Client: The target is a transglutaminase-like domain-containing protein from Betaproteobacteria.

Target sequence: MRNGLWQGTLLLCLGLFAVAAGAQERVVVCYNYGCQSTATVSFSKRQLAEVRDLLDDALNAAHERELIAVVIGRLLGWAGKQSPIRADRGGNYADEGIHGAMDCIDHATTTTRLLNMLARRGWLHWHRVLEPQVRTRVLIFDHWSAVIEEVPKAPFRDDDPLTSKHYVVDSWFYDNGQPAVVMPLDDWLDWEGPNVEHVEHE

Starting nanobody, numbered sequentially along the chain: QVQLQESGGGLVQAGGSLRLSCAASGSIVSKHIITWYRQAPGKQREWVATMTYRGKTLYASSVEGRFTLSRDNAKNTVYLQMNSLKPEDTAVYYCNLAKDYKHYWGQGTQVTVSS

Co-folded model of the target and the binder:
């Protein structure tokens, strides 16, 4: 058979590699406060390729943290186009009862799931995803956030504080689509961050 | 200490063009994420476009295809070329530089698009 039968096999193999690299992803988002409601959203191959390409720009852990902030905003913005969470307003307890509004638990849970998706795909090179953390003020005002940990690039020093390499990825402060707040966990536990002086008045 | 200064705002007719500049102190634009935001009166600040360390760009869907980021590293300046302007683009435009988890903001430049 002289019609290039193995050439067709080669083209098929190349096509299979391209398809596998761009596989679609589904993620469950939380809303209506306290994760009382959920919706499943999908990210297209093109959206996932954009996310991967952004994260590939990181040259170190600090770069990756800054890109994570942008990427989480993008993913939540796309999720808003597919679900009631488009109604969410950043940093606002006044929207309780509005269908699709998200509290800090909704954000912490959803953002942790988004970060786990990035980690499962192997796109986080300097961080791993931890369980969400809570900060509490005088009268038991709780605020939750997703958390990442910087992976040591060299043997770990024993004298580092336990949280010295932990960062929050806090998507609650701004509307979906806007970059998330990424900052050291220790600073966040001390109530640092945008508009922190107004937390008790929201 | 990073200082940012926006310029190039003004009044323009719908369908027109403007080029905004964000000049930074020092030689730092190529080393950090640069982001443009805009804020209309009574609205939350809105993300517009981001340029990454290696010059990759991404845009909000409301401006994609009309706005273009570029930079001049010798002048330590990022540009936002805004074409096919609409009245909905009327806002104060801010540039932002992210250096690790810290953000630096300019004072903003007003863009007004008349119908």
């Amino acid at each position: 058979m002289r019609n290039g039968l193995w050439q067709g096999t080669l083209l098929l193999c190349l096509g299979l590699f391209a398809v596998a690299a761009g596989a679609q992803e589904r993620v469950v988002v939380c809303y209506n406060y306290g994760c009382q409601s959920t919706a499943t959203v999908s990210f297209s191959k093109r959206q996932l390729a954009e996310v991967r390409d952004l994260l590939d720009d990181a040259l170190n852990a600090a770069h990756e943290r800054e890109l994570i902030a942008v990427v989480i905003g993008r993913l939540l913005g796309w999720a808003g186009k597919q679900s009631p969470i488009r109604a969410d307003r950043g940093g606002n307890y006044a929207d309780e009862g509005i269908h699709g509004a998200m509290d800090c638990i909704d954000h912490a849970t959803t953002t942790t799931r988004l970060l786990n998706m990035l980690a499962r795909r192997g796109w986080l090179h300097w961080h791993r995803v931890l369980e969400p953390q809570v900060r509490t003020r005088v009268l038991i005002f709780d605020h939750w956030s997703a958390v990442i940990e910087e992976v040591p690039k060299a043997p770990f020093r024993d004298d580092d504080p336990l949280t010295s390499k932990h960062y929050v990825v806090d998507s609650w402060f701004y509307d979906n689509g806007q970059p998330a707040v990424v900052m050291p966990l220790d600073d966040w536990l001390d109530w640092e961050g945008p508009n922190v002086e107004h937390v008790e008045h929201e | 200490q990073v200082q940012l200064q926006e310029s190039g705002g003004g009044l323009v007719q719908a369908g027109g063009s403007l080029r905004l500049s964000c000049a930074a102190s020092g030689s730092i634009v190529s080393k950090h994420i640069i982001t443009w935001y805009r804020q209309a009166p009574g609205k939350q600040r809105e993300w517009v476009a981001t340029m990454t360390y290696r010059g990759k760009t991404l845009y909000a869907s409301s401006v994609e295809g009309r706005f273009t980021l570029s930079r001049d590293n010798a002048k330590n300046t990022v540009y936002l070329q805004m074409n096919s302007l609409k009245p909905e683009d009327t806002a104060v435009y801010y540039c932002n530089l992210a250096k690790d988890y810290k953000h630096y903001w300019g004072q903003g430049t007003q863009v007004t698009v008349s119908s």

Consultant: All structures and effects on binding here are computed, and none has been tested experimentally.

Client: The first variant is R54L/L58Q, in the binder's CDR2. Arg54 lies against target Asp57 and hydrogen-bonds to it through the backbone, while Leu58 touches target Leu54. What happens?

Consultant: It ranks far lower than the start, with no reliable placement on the target. Removing a positive charge beside an aspartate could hurt, as could making a hydrophobic contact polar.

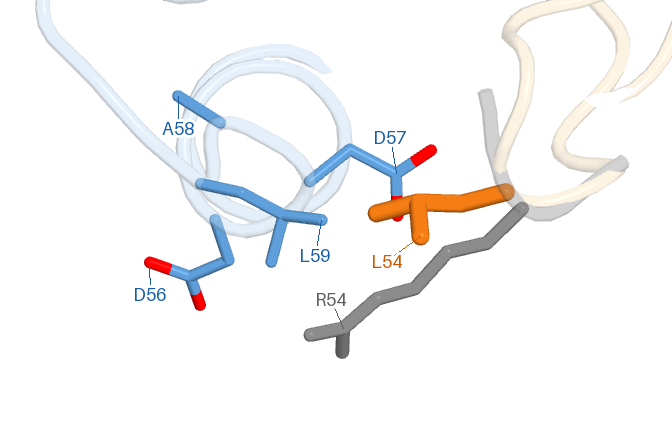
R54L overlaid on the earlier pose near target Asp56, Asp57 and Leu59, with the old side chain gray, the new one orange and target residues blue. In every panel, a dashed line is a polar contact in that particular model; the discussion ignores those that don't recur across predictions.

Client: What about A98H/D100M in CDR3? Ala98 touches target Glu66, and Asp100 makes a salt bridge to target Arg65 and a backbone hydrogen bond to Glu66.

Consultant: The pair is predicted to impair binding severely, and no convincing complex emerges. Crowding by histidine or loss of the salt bridge may be responsible.

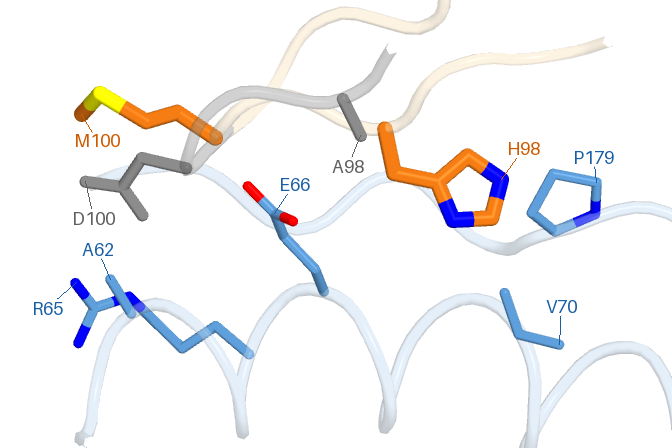
A98H/D100M with target Ala62, Arg65, Glu66 and Val70.

Client: Next is K31R/T52R/Y101S. Lys31 in CDR1 grazes target His63, Thr52 in CDR2 hydrogen-bonds to target Asp57, and Tyr101 in CDR3 rests on target Met183 and Pro184.

Consultant: It underperforms badly in silico, so the start remains the incumbent. Its binding position is uncertain. Arginine may be too long for position 52, and serine too small to replace a ring at 101.

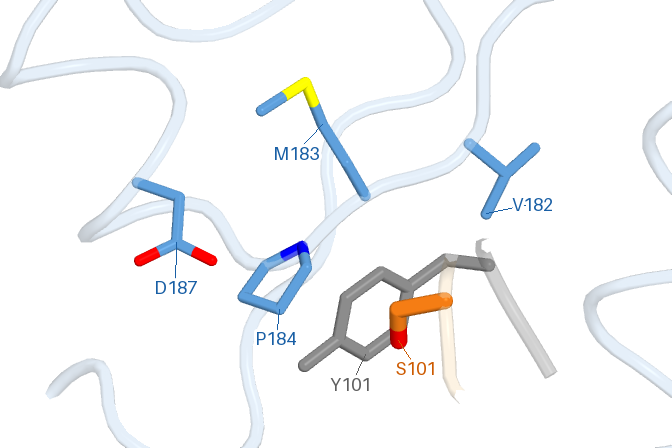
Y101S overlaid on the earlier pose, near target Val182, Met183 and Pro184.

Client: And T52V/Y101H, replacing that same threonine beside Asp57 and tyrosine on Met183 and Pro184?

Consultant: This ranks higher and becomes the incumbent. Val52 meets target Leu54 and Leu67, while His101 keeps the tyrosine's contacts and adds a backbone hydrogen bond to target Glu66. Binder Arg54 gains a salt bridge to Asp57, and binder Tyr53 bonds to the backbone of target His63. Valine has threonine's shape without the hydroxyl, which plausibly suits the leucines, though this variant cannot separate the two changes.

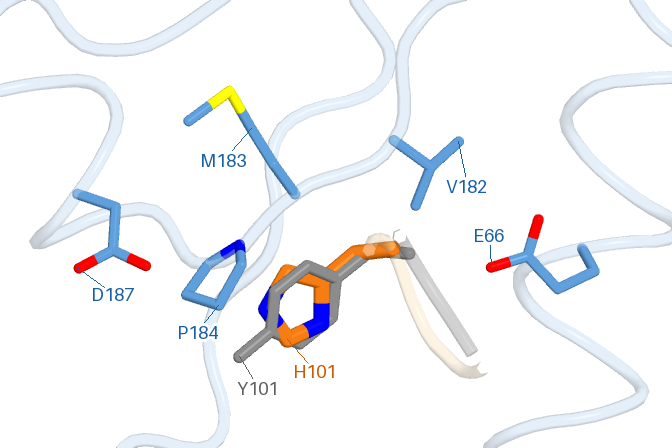
Y101H with target Glu66, Met183 and Pro184.

Client: How does Y53F fare? This CDR2 tyrosine lies against target Asp57, His63 and Leu67, with that bond to the His63 backbone.

Consultant: It is predicted to be harmless but no better, and is not kept. Phe53 retains the His63 and Leu67 contacts, and binder Trp47 picks up target Gly177. The hydroxyl appears dispensable.

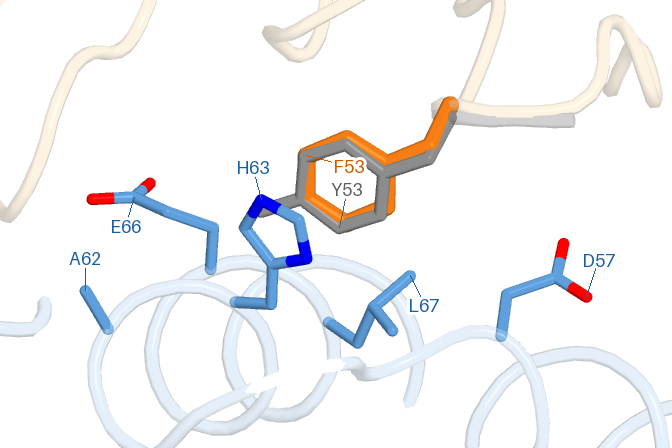
Y53F with target Asp57, His63 and Leu67.

Client: What does L58I do, where the binder's leucine touches target Leu54?

Consultant: It is predicted to improve binding and is carried forward. Ile58 reaches target Glu50 and Arg74 as well as Leu54. Binder Thr50 now touches target Val70, and the backbone of binder Tyr59 bonds to Arg74. Branching closer to the backbone probably fits this helical surface better while keeping the side chain hydrophobic.

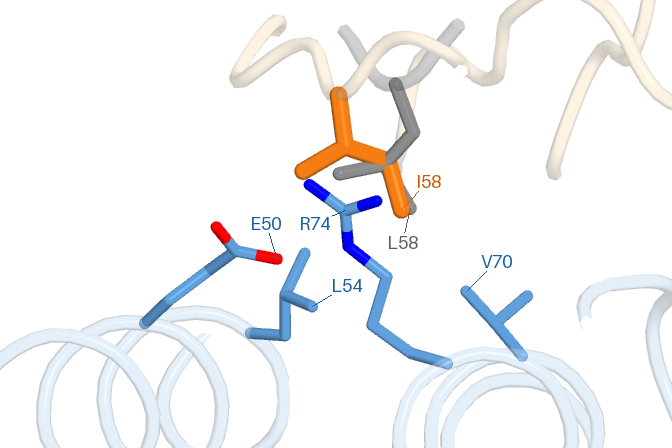
L58I with target Glu50, Leu54, Val70 and Arg74.

Client: Then comes A98V/D100N. In the incumbent, both CDR3 residues only brush target Glu66.

Consultant: The ranking is about level, so the incumbent stays. Val98 sits against Glu66, while Asn100 has no lasting contact. Both changes may matter little, or their effects may cancel.

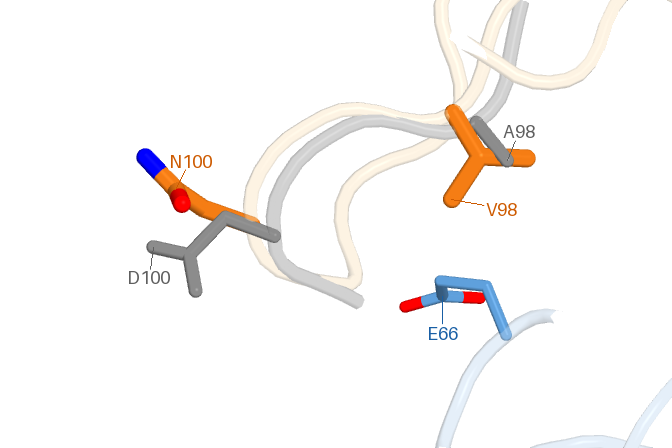
A98V/D100N with target Glu66.

Client: Consider R54H/I58L/Y59E in CDR2. Arg54 has its salt bridge to target Asp57, Ile58 touches target Glu50, Leu54 and Arg74, and Tyr59 has its backbone bond to Arg74.

Consultant: That ranks far lower, and the model cannot settle on a complex. The variant gives up a dependable positive charge and reverses the favorable isoleucine change. Both may contribute, and the role of Glu59 is unknown.

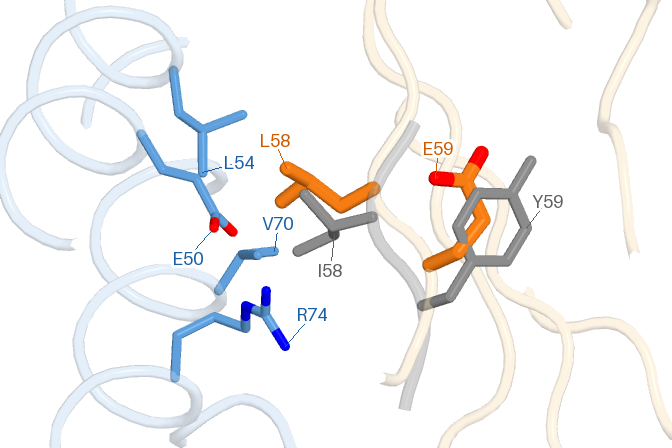
I58L/Y59E with target Glu50, Leu54 and Arg74.

Client: What of I33Y/A98L/H101G? Ile33 in CDR1 contacts target Glu66, Leu67 and Val70. Ala98 skims Glu66, and His101 bonds to it through the backbone while resting on target Met183 and Pro184.

Consultant: The combination is predicted to be very harmful, leaving no trustworthy contacts to read. The larger side chains may collide with the target helix, while glycine removes a ring and could loosen CDR3.

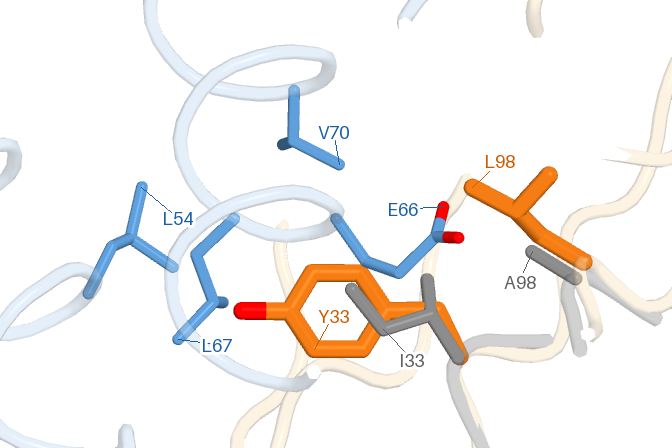
I33Y/A98L overlaid on the earlier pose, near target Glu66, Leu67 and Val70.

Client: And K56S/K99M? Lys56 in CDR2 lies along target Asp53 and Leu54, and Lys99 in CDR3 just reaches target Glu66.

Consultant: In silico it underperforms by a wide margin. Ser56 has no stable partner, and Met99 still only grazes Glu66. Binder Ala98 settles against Glu66, but binder Thr50 loses target Val70. Losing a long, positive side chain beside an aspartate is the likelier cause, although it is not isolated.

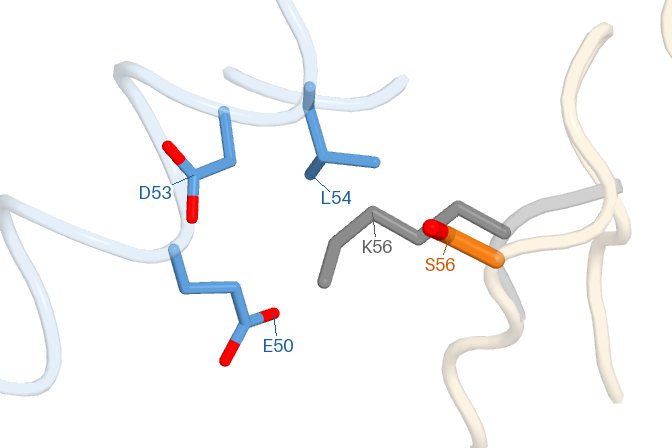
K56S with target Glu50, Asp53 and Leu54.

Client: H101Y restores the original tyrosine, where histidine contacts target Glu66, Met183 and Pro184. Does that matter?

Consultant: Predicted binding is essentially unchanged, and His101 stays. Tyr101 hydrogen-bonds to target Arg65 and touches target Tyr167, Val182, Met183 and Pro184, so a broader footprint need not rank higher. Either ring seems adequate, which suggests that T52V supplies the earlier gain.

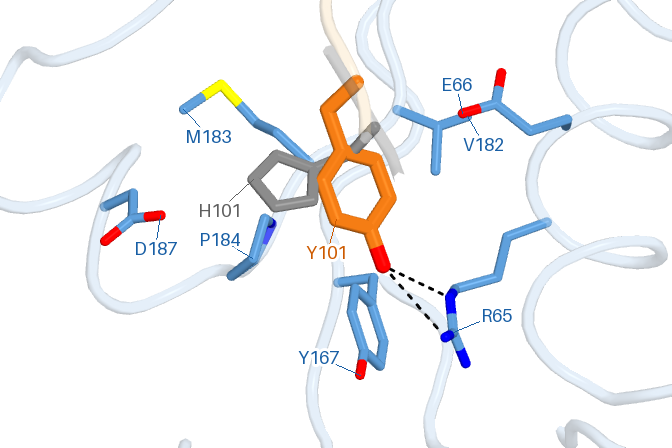
H101Y with target Arg65, Tyr167, Met183 and Pro184.

Client: What about Y53P? Tyr53 currently lies against target Asp57, His63 and Leu67, with a backbone hydrogen bond to Asp57.

Consultant: It is predicted to impair binding greatly. Pro53 touches target Leu59 and His63, and the nanobody shifts. Among other rearrangements, binder Ile33 trades target Val70 for His63, and framework Arg45 and Trp47 lose packing against target Tyr174 and Gln178, respectively. Proline lacks both an aromatic ring and a backbone NH, and probably distorts the loop.

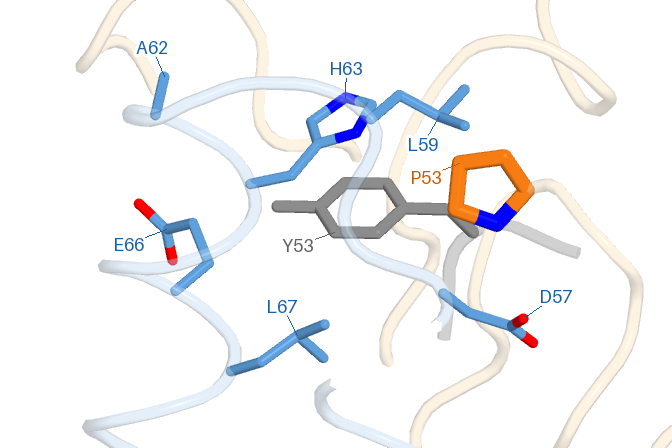
Y53P with target Asp57, Leu59, His63 and Leu67.

Client: How does R54H do alone? Arg54 holds target Asp57 through packing, a backbone hydrogen bond and the salt bridge.

Consultant: It ranks far below the incumbent. His54 still touches and hydrogen-bonds to Asp57, and also reaches target Leu59, but the salt bridge is gone, as is binder Thr50's contact with target Val70. Histidine is shorter and mostly neutral, so arginine's charge and reach seem important.

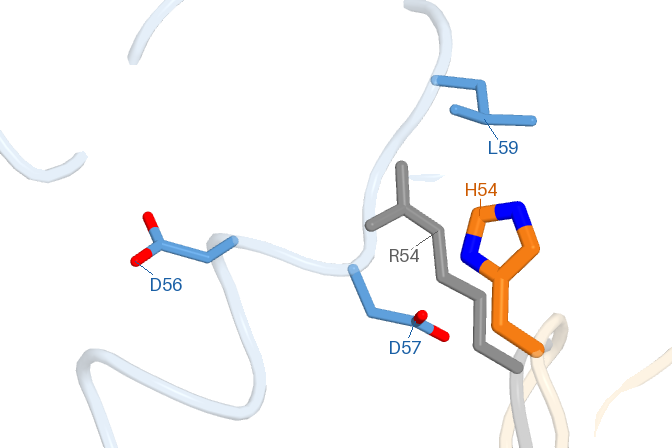
R54H with target Asp56, Asp57 and Leu59.

Client: And Y53I, replacing the ring that meets target Asp57, His63 and Leu67?

Consultant: This underperforms in silico, though less sharply than proline. Ile53 keeps the backbone bond to Asp57 but packs against His63 alone. Binder Thr50 loses target Val70, and binder His101 loses its bond to target Glu66. A branched aliphatic side chain apparently cannot span the surface that a ring covers.

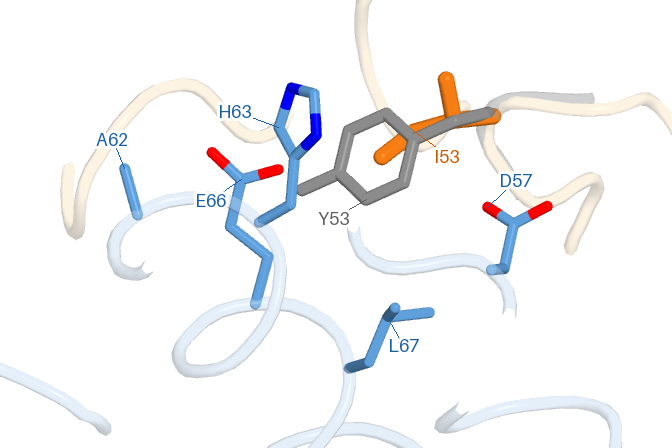
Y53I with target Asp57, His63 and Leu67.

Client: What happens with I28T/Y53F/K99M? Ile28 in CDR1 has no persistent target contact, Tyr53 has the contacts just described, and Lys99 brushes target Glu66.

Consultant: Together they are predicted to be helpful, and all are kept. Thr28 stays off the interface, Phe53 keeps the tyrosine's contacts and adds Glu66, and Met99 lies on target Ala62 and His63. Framework Gln44 gains target Tyr93, while binder Ile33 loses target Val70. Added nonpolar packing along the His63 helix may explain the gain, but no single change earns the credit: Y53F alone is neutral in an earlier background, and K99M also appears in a much poorer variant.

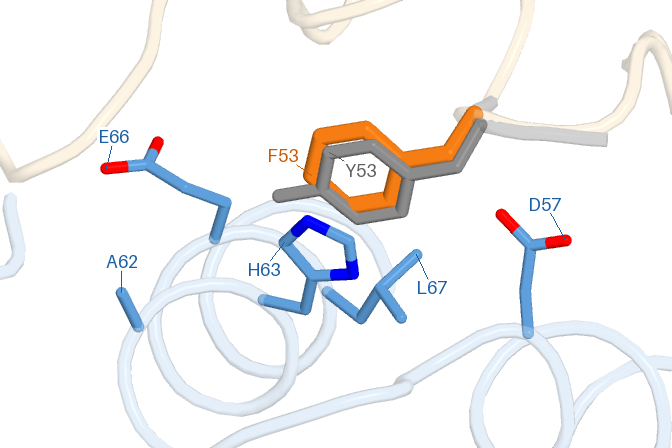
Y53F with target Asp57, His63, Glu66 and Leu67.

Client: Which design is best overall?

Consultant: That last variant, which carries I28T/T52V/Y53F/L58I/K99M/Y101H. It ranks far higher than the start, and its interface is modeled with confidence.

Final sequence: QVQLQESGGGLVQAGGSLRLSCAASGSTVSKHIITWYRQAPGKQREWVATMVFRGKTIYASSVEGRFTLSRDNAKNTVYLQMNSLKPEDTAVYYCNLAMDHKHYWGQGTQVTVSS

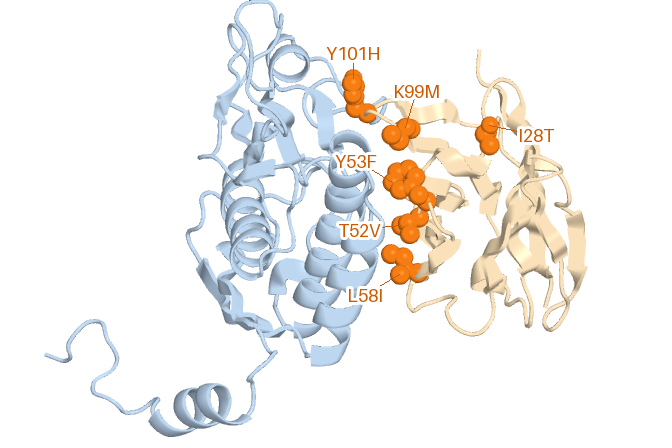
The whole final complex, with the target pale blue, the binder pale orange and side chains that differ from the start as orange spheres.

Client: So what does this target want from a binder?

Consultant: The predictions favor a CDR2 that matches a helical surface of mixed acidic and hydrophobic character. That means a small hydrophobic residue at 52 against target Leu54 and Leu67, an aromatic ring at 53 across target His63 and Leu67, arginine at 54 for target Asp57, and isoleucine at 58 near target Leu54 and Arg74. Lysine at 56 is probably worth keeping too.

Around that core, the favored design has Ile33 against target Glu66 and Leu67, Met99 on target Ala62 and His63, and Asp100 paired with target Arg65, though the need for those exact residues is less certain. At 101, either histidine or tyrosine covers target Met183 and Pro184. Framework Tyr37, Arg45 and Trp47 meet the target loop from Tyr174 to Pro179, but no variant probes them.

The predictions argue against proline or isoleucine at 53 and against giving up arginine at 54. More tentatively, because the evidence comes from combined changes, they disfavor bulky residues at 33, 52 and 98, and very small ones at 56 and 101.